The starting design is an antibody Fv modelled against ThiS, a bacterial sulfur carrier protein. All structures and binding effects discussed here are computed; none has been measured.

Target: MSDAIRVRVNGEERELQRDTSIASLLLGVDELLGAAVARNREVVPRLQWALTFLHDGDEVEIVRPVQGGAW

Starting design: VH: QVQLVQSGAEVKKPGSSVKVSCKASGGTFTDAEYSWVRQAPGQGLEYLGEVYPLFGITNYNKKFKGRVTITADKSTSTAYMELSSLRSEDTAVYYCARPELKVPAGGKPKIYWGQGTMVTVSS VL: DVVMTQSPLSLPVTLGQPASISCRSSQSLLDSNGNNRLNWFQQRPGQSPRRLIYKGSNRASGVPDRFSGSGSGTDFTLKISRVEAEDVGVYYCMQALQLPPTFGQGTKLEIK

In silico complex, binder last:
């Protein structure tokens, strides 16, 4: 079995290691002040990021409003 | 193809409130933010605020200090902007804009715009 | 707030000639990924705005290649290589790095 999973992040496919958490996906905490994450259309609270693991086929949406959003 | 259709023009007295709607069709309503930008006659563009319907997050230009409320109704695919305590200087065309959160593979990010809603505030 | 300053504010141009619009920001628009969070918009008379350039230099979908954006940090330029009659309108730069996003004052392009 492959140790990789495929997910979509903001519509873009990414290959990740099995057992990647949302916290691991997000790289670095300081750029994420005020950020929000949803997995499969459900918001994941910040306190749950390190304990929420991604699976093959997951859709992840990340917004960073302090950086002008999607503009 | 996404379309944004805004509610019709409004004439208001100072001190009242106005609520402008922006109905989205096509695409997925929660795949975007919805932003509001206004333009006074003969003037430039000014950002009011935004909502992220999936997250329920809003952001506001602090210039308006609680006079602006932006909401989204996922069941009707409609974003709203309410401006209270209206003044004559709030006379403007109000636009909704939909910058895409998801970029299609190999595509470019798009912004869809409503047709604009004229709000006139006069005594 | 980040202040965006455009020049010139009025730009009469002869058809077929180049046009250049300057936009300066009060602070750097580079984000942590090295992208300049600067947009250019066109607003034709009576129409909603339309994005021409995003992230400083990327042409939006459906925008003719006679439009180009350049610059970095605090100093940005929109160029039109050969002005056509359909290019009449007002051009705005906009920073998308910090809340609130802010626009320049606009540059009105006219055919003389």
């Amino acid at each position: 079995m492959s140790d990789a999973i495929r997910v979509r992040v903001n519509g873009e496919e990414r290959e990740l290691q099995r057992d990647t958490s949302i916290a691991s996906l997000l790289l670095g905490v300081d750029e994420l002040l005020g950020a929000a994450v949803a997995r499969n259309r459900e918001v994941v609270p910040r306190l749950q990021w390190a304990l929420t693991f991604l699976h093959d086929g997951d859709e992840v949406e990340i917004v960073r409003p302090v950086q002008g959003g999607a503009w | 193809q996404v379309q944004l259709v805004q509610s019709g023009a409004e004439v208001k007295k100072p001190g009242s409130s106005v609520k402008v709607s922006c109905k989205a069709s096509g695409g997925t309503f929660t795949d975007a933010e919805y932003s509001w930008v206004r333009q006074a006659p003969g003037q430039g563009l000014e950002y009011l605020g935004e909502v992220y319907p999936l997250f329920g997050i809003t952001n506001y230009n602090k210039k308006f200090k609680g006079r602006v409320t932006i909401t989204a109704d996922k069941s009707t695919s409609t974003a709203y902007m309410e401006l209270s305590s209206l003044r004559s200087e709030d006379t403007a065309v109000y636009y909704c804009a939909r910058p895409e959160l998801k970029v299609p593979a190999g595509g470019k990010p798009k912004i869809y715009w409503g047709q604009g809603t004229m709000v006139t505030v006069s005594s | 707030d980040v202040v965006m300053t455009q020049s010139p504010l009025s730009l009469p141009v002869t058809l077929g000639q180049p046009a250049s619009i300057s936009c300066r920001s009060s602070q750097s628009l580079l984000d942590s990924n090295g992208n300049n969070r600067l947009n250019w918009f066109q607003q034709r008379p009576g129409q909603s705005p339309r994005r021409l350039i995003y992230k400083g230099s990327n042409r939006a979908s459906g925008v003719p290649d006679r439009f180009s954006g350049s610059g970095s940090g605090t100093d940005f330029t929109l160029k039109i290589s050969r002005v056509e009659a359909e290019d009449v309108g007002v051009y705005y730069c906009m920073q998308a790095l910090q809340l609130p996003p802010t626009f320049g004052q606009g540059t009105k392009l006219e055919i003389k």

HC and LC mark the antibody's heavy and light chains, residues without a prefix belong to the target, and numbering runs sequentially along each chain.

The target's terminal Trp71 sits between the two chains, surrounded by side chains including HC Pro99, HC Trp113, LC Phe41 and LC Met94. HC Phe55 lies across the target's strands, while HC Asp31 and HC Lys102 meet a charged patch of Arg41, Glu59 and Glu61.

What does LC Asn39Met do, at a position that only grazes Trp71? Predicted affinity stays about the same. Methionine does rest against the tryptophan, but the added contact brings no evident gain, and the starting design remains the running best.

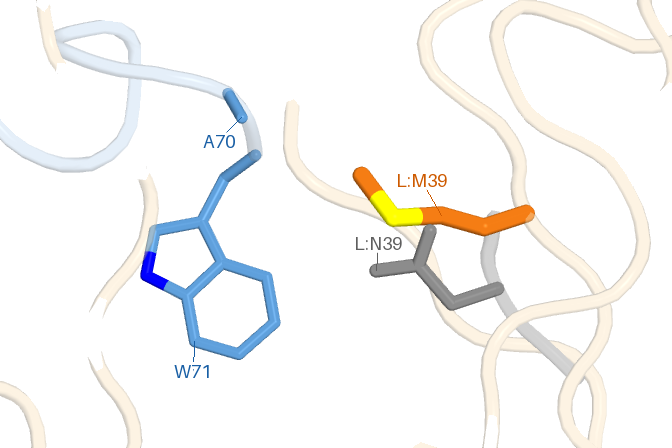
LC Asn39Met beside Ala70 and Trp71, with the old side chain gray, the new one orange and target residues blue. These views use one predicted model apiece and draw its polar contacts as dashes; only those that persist from model to model count as bonds in the text.

How about HC Asp31Tyr + LC Met94Trp, where the aspartate forms a salt bridge with Arg41 and the methionine touches Trp71? This mutant scores far below the running best and cannot be placed reliably on the target. Losing the charge pair, crowding the pocket, or both could be responsible.

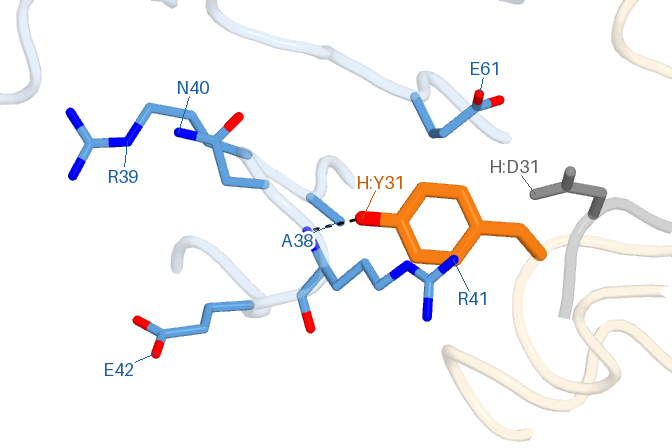
HC Asp31Tyr with nearby target residues including Arg41 and Glu61.

Does it matter if HC Leu101Val shortens a side chain lying against Val63? The substitution is expected to make little difference and is not kept. Valine still reaches Val63, suggesting some tolerance for aliphatic shape here.

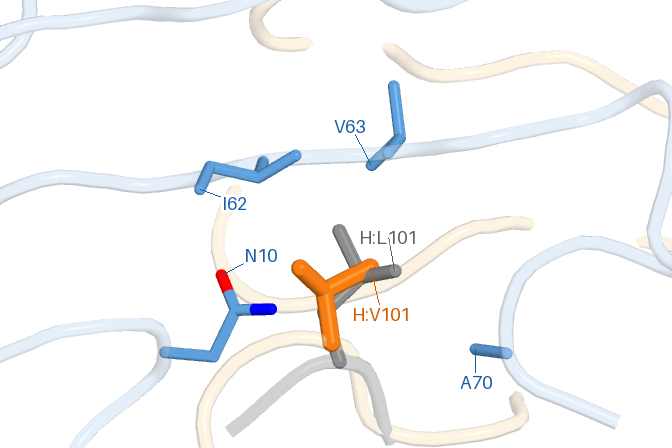
HC Leu101Val near Asn10, Ile62, Val63 and Ala70.

What follows from HC Glu33Gln + HC Leu101Ile, whose old residues touch Ala70 and Val63 respectively? Predicted affinity increases, and this mutant becomes the running best. Glutamine contacts Gly69 and Ala70 and hydrogen-bonds to the Ala70 backbone, while isoleucine holds on to Val63. HC Ile57 and HC Asn59 also engage Pro65. An amide can donate a hydrogen bond where a carboxylate cannot, which may explain the gain, though neither substitution is tested alone.

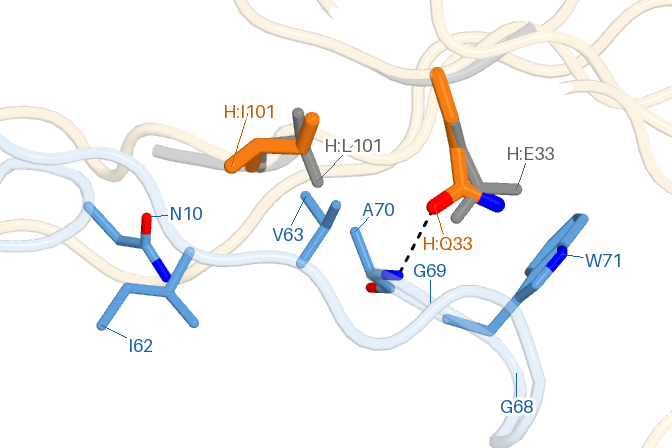
HC Glu33Gln + HC Leu101Ile near Val63 and the stretch from Gly68 to Trp71.

Can two residues trade places, as in HC Glu50Tyr + HC Tyr52Glu? The glutamate just brushes Pro65 and Trp71, and the tyrosine lies against Val63, Pro65 and Gly69. The exchange is expected to hurt greatly, and no dependable pose emerges. A charge facing that nonpolar surface is a plausible cause, as is bulk at HC position 50.

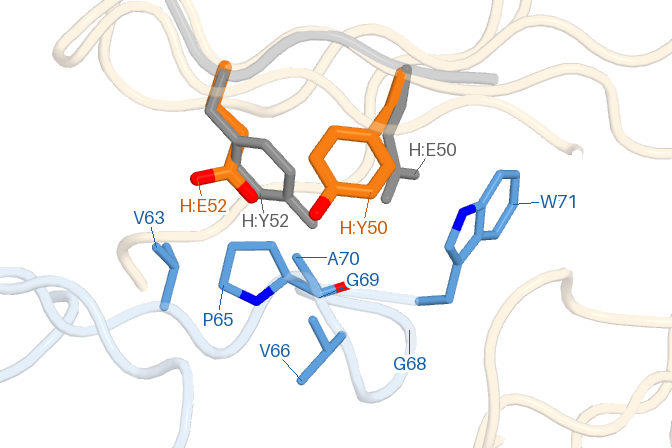
HC Glu50Tyr + HC Tyr52Glu laid onto the earlier design's pose, near Val63, Pro65 and Trp71.

HC Ser35 touches Trp71 and hydrogen-bonds to it, so what would HC Ser35Asp change? It scores level with the running best and is set aside. Aspartate preserves both interactions, so either small polar residue seems to serve, although a few contacts elsewhere slip away.

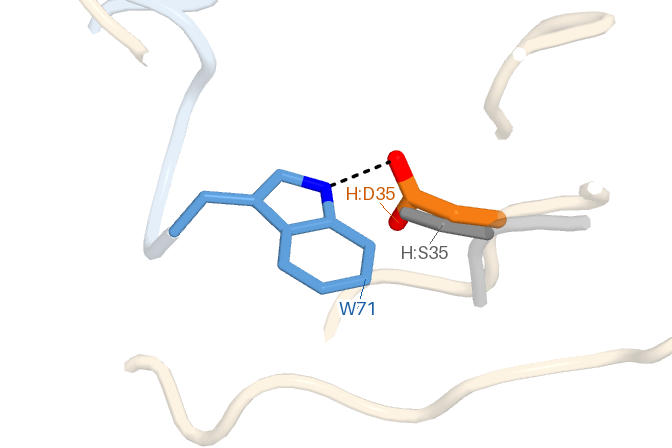
HC Ser35Asp beside Trp71.

What of HC Gln33Leu + HC Leu54Tyr, replacing the glutamine bonded to the Ala70 backbone and a leucine resting on Ala38 and Arg41? Predicted affinity decreases sharply, leaving no trustworthy pose to inspect. Leucine's side chain cannot hydrogen-bond and tyrosine may be too large, but their effects cannot be separated.

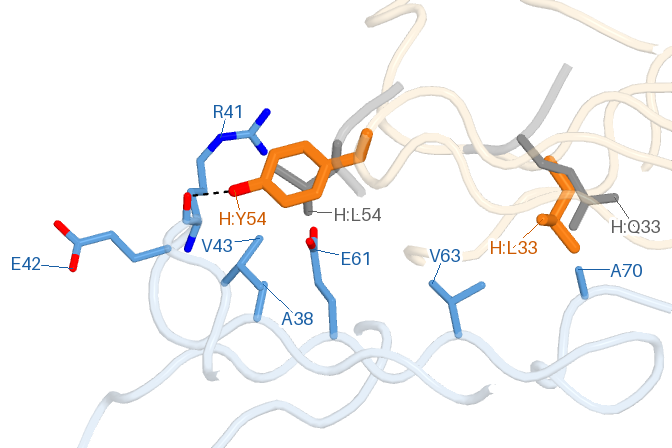
HC Gln33Leu + HC Leu54Tyr among target residues including Ala38, Arg41 and Ala70.

How does HC Ser35Ala + HC Phe55Ile fare? The serine bonds to Trp71, and the phenylalanine covers Ala36, Val37, Ala38, Glu61 and Val63. The pair is expected to reduce affinity greatly, and its placement is uncertain. It removes both a hydroxyl from the pocket and a flat ring from the strands, and either loss could matter.

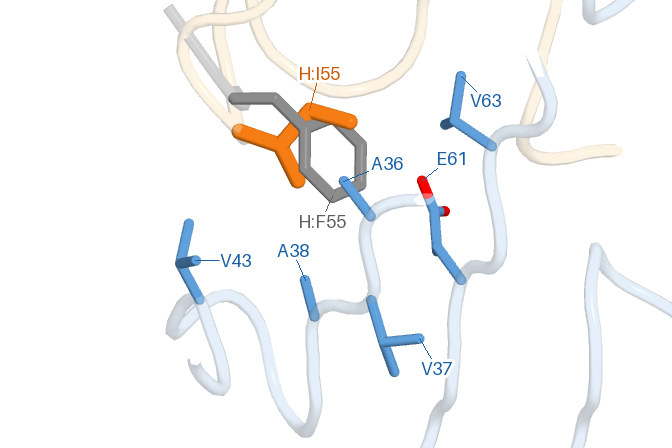
HC Phe55Ile over Ala36, Val37, Ala38, Val43, Glu61 and Val63.

What happens when HC Gln33Val alone replaces the glutamine at Gly69 and Ala70? The mutant scores below the running best. Valine still touches Ala70 but makes no hydrogen bond, and LC Arg37 loses its bond to Gly69. This supports the idea that the exposed backbone here favors a hydrogen-bond donor.

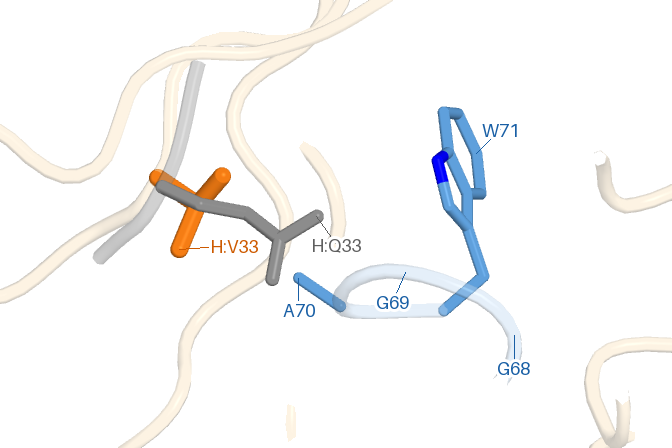
HC Gln33Val beside Gly68, Gly69, Ala70 and Trp71.

And HC Ser35Asp + LC Pro101Leu, which changes the serine bonded to Trp71 and a proline scarcely reaching that ring? Together they are expected to enhance affinity, and both join the running best. Aspartate keeps the hydrogen bond, leucine now presses against Trp71, and HC Lys102 regains a salt bridge to Glu61. Since the aspartate alone changes little, the gain probably comes from leucine filling out the pocket, by itself or with the aspartate's help.

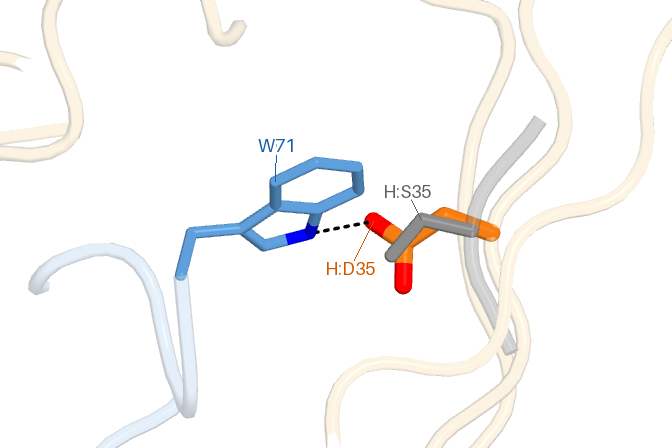
HC Ser35Asp shown with Trp71.

HC Tyr52 leans on Val63 and Pro65, so where does HC Tyr52Ser leave the design? It scores far below the running best, with no reliable pose. Serine is presumably too small to cover that surface, and a need for the ring would also fit the earlier mutant with glutamate here.

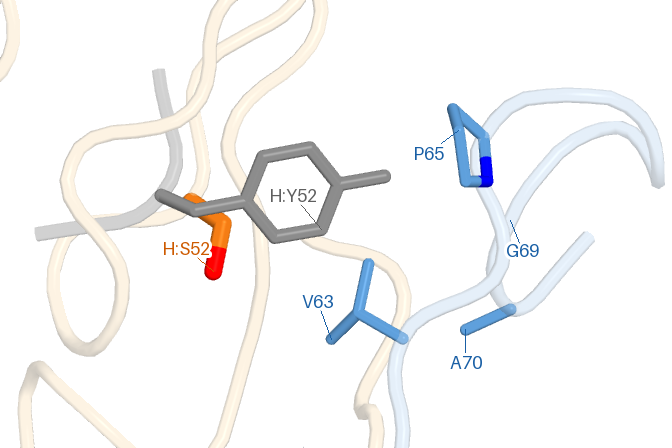
HC Tyr52Ser near Val63, Pro65, Gly69 and Ala70.

What is the effect of LC Arg37Leu, given that the arginine hydrogen-bonds to the backbone of Gln67, Gly69 and Trp71? Predicted affinity decreases. Leucine finds no lasting contact with the target. A glycine-rich tail offers mostly backbone, which likely suits arginine's long reach and multiple donors.

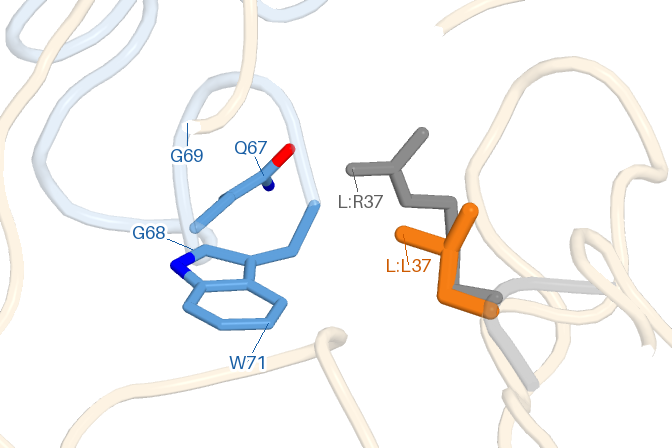
LC Arg37Leu beside Gln67, Gly68, Gly69 and Trp71.

How does the interface respond to HC Lys102Met? The lysine touches Asn10 and forms salt bridges with Glu59 and Glu61, while lying near the like charge of Arg41. The substitution is expected to hurt badly. Methionine settles against Arg41, the salt bridges vanish, and the pose shifts so that HC Tyr52 and HC Ile57 leave Pro65. Attraction to the glutamates apparently outweighs any repulsion from the arginine.

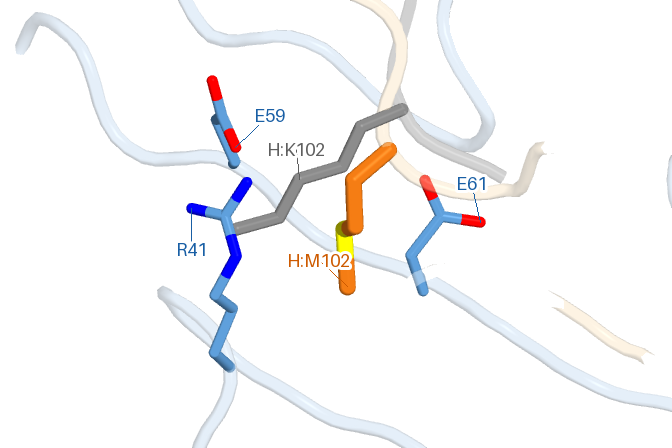
HC Lys102Met near Arg41, Glu59 and Glu61, with the old binder laid onto the new pose.

What about HC Glu50Leu, where the glutamate makes only glancing contact with Pro65? Predicted affinity decreases steeply. Leucine has no steady partner on the target, and although new contacts appear elsewhere, LC Arg37 lets go of Gln67 and Trp71. Direct contacts do not explain so large a loss; the glutamate may help organize the residues that hold the tail.

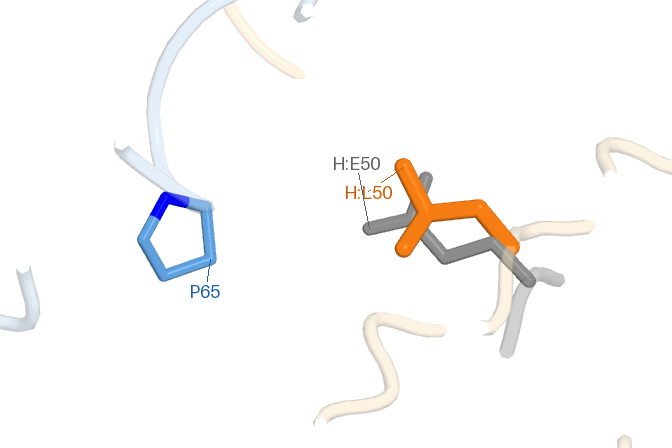
HC Glu50Leu near Pro65.

What would you expect from HC Glu50Gln + LC Leu99Ile, changing that same glutamate and a leucine set against Pro65 and Val66? The mutant scores below the running best. Both new side chains only skim the target, and LC Arg37 again loses its bond to Gln67. The missing charge, the looser packing, or both may account for it.

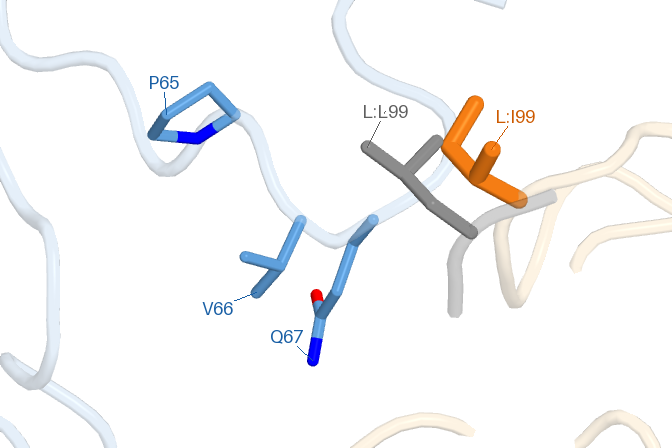
LC Leu99Ile beside Pro65, Val66 and Gln67.

Does HC Thr28Ile make a difference, at a position that hardly reaches Arg41? It is expected to help, and it is carried forward. Isoleucine's contact with Arg41 is just as faint. Elsewhere, Glu61 gains contact with HC Phe55 and HC Ile101 and loses its salt bridge to HC Lys102. These shifts offer no clear explanation for the gain.

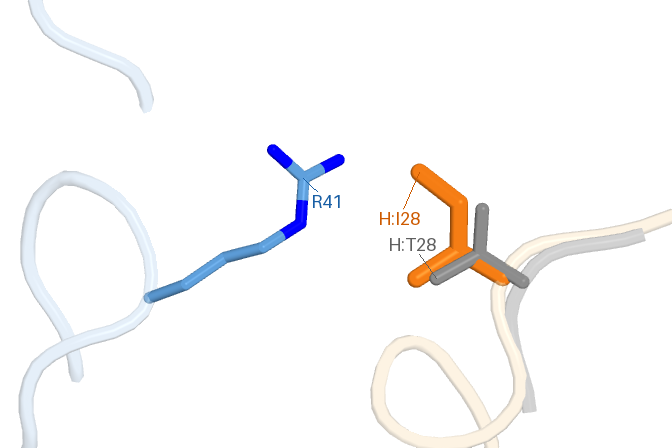
HC Thr28Ile near Arg41.

The best design overall thus carries HC Thr28Ile + HC Glu33Gln + HC Ser35Asp + HC Leu101Ile + LC Pro101Leu. It scores far above the starting design, and its interface is predicted with confidence.

Final design: VH: QVQLVQSGAEVKKPGSSVKVSCKASGGIFTDAQYDWVRQAPGQGLEYLGEVYPLFGITNYNKKFKGRVTITADKSTSTAYMELSSLRSEDTAVYYCARPEIKVPAGGKPKIYWGQGTMVTVSS VL: DVVMTQSPLSLPVTLGQPASISCRSSQSLLDSNGNNRLNWFQQRPGQSPRRLIYKGSNRASGVPDRFSGSGSGTDFTLKISRVEAEDVGVYYCMQALQLPLTFGQGTKLEIK

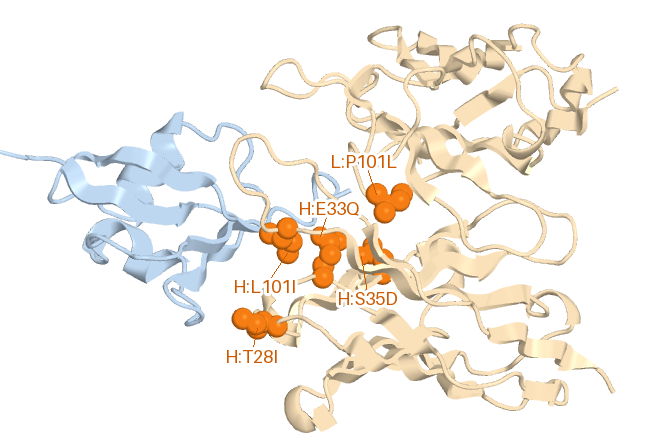
The whole final complex, with the target pale blue, the binder pale orange and side chains that differ from the start as orange spheres.

So what does ThiS want from a binder? The predictions favor a hydrophobic pocket around Trp71, with leucine at LC position 101 and a small hydrogen-bonding residue at HC position 35. They favor donors for the tail's backbone, supplied by HC Gln33 and LC Arg37. Across the strands and Pro65, they favor keeping the rings of HC Tyr52 and probably HC Phe55, with an aliphatic residue at HC position 101 against Val63. At the charged patch, HC Lys102 pairs with Glu59 and HC Asp31 with Arg41, though the aspartate is never tested alone.

The predictions argue against putting nonpolar residues in place of the backbone donors or the lysine, and against shrinking HC Tyr52. They also favor glutamate at HC position 50 and isoleucine at HC position 28, so slight contact with the target is no reason to assume a position is unimportant.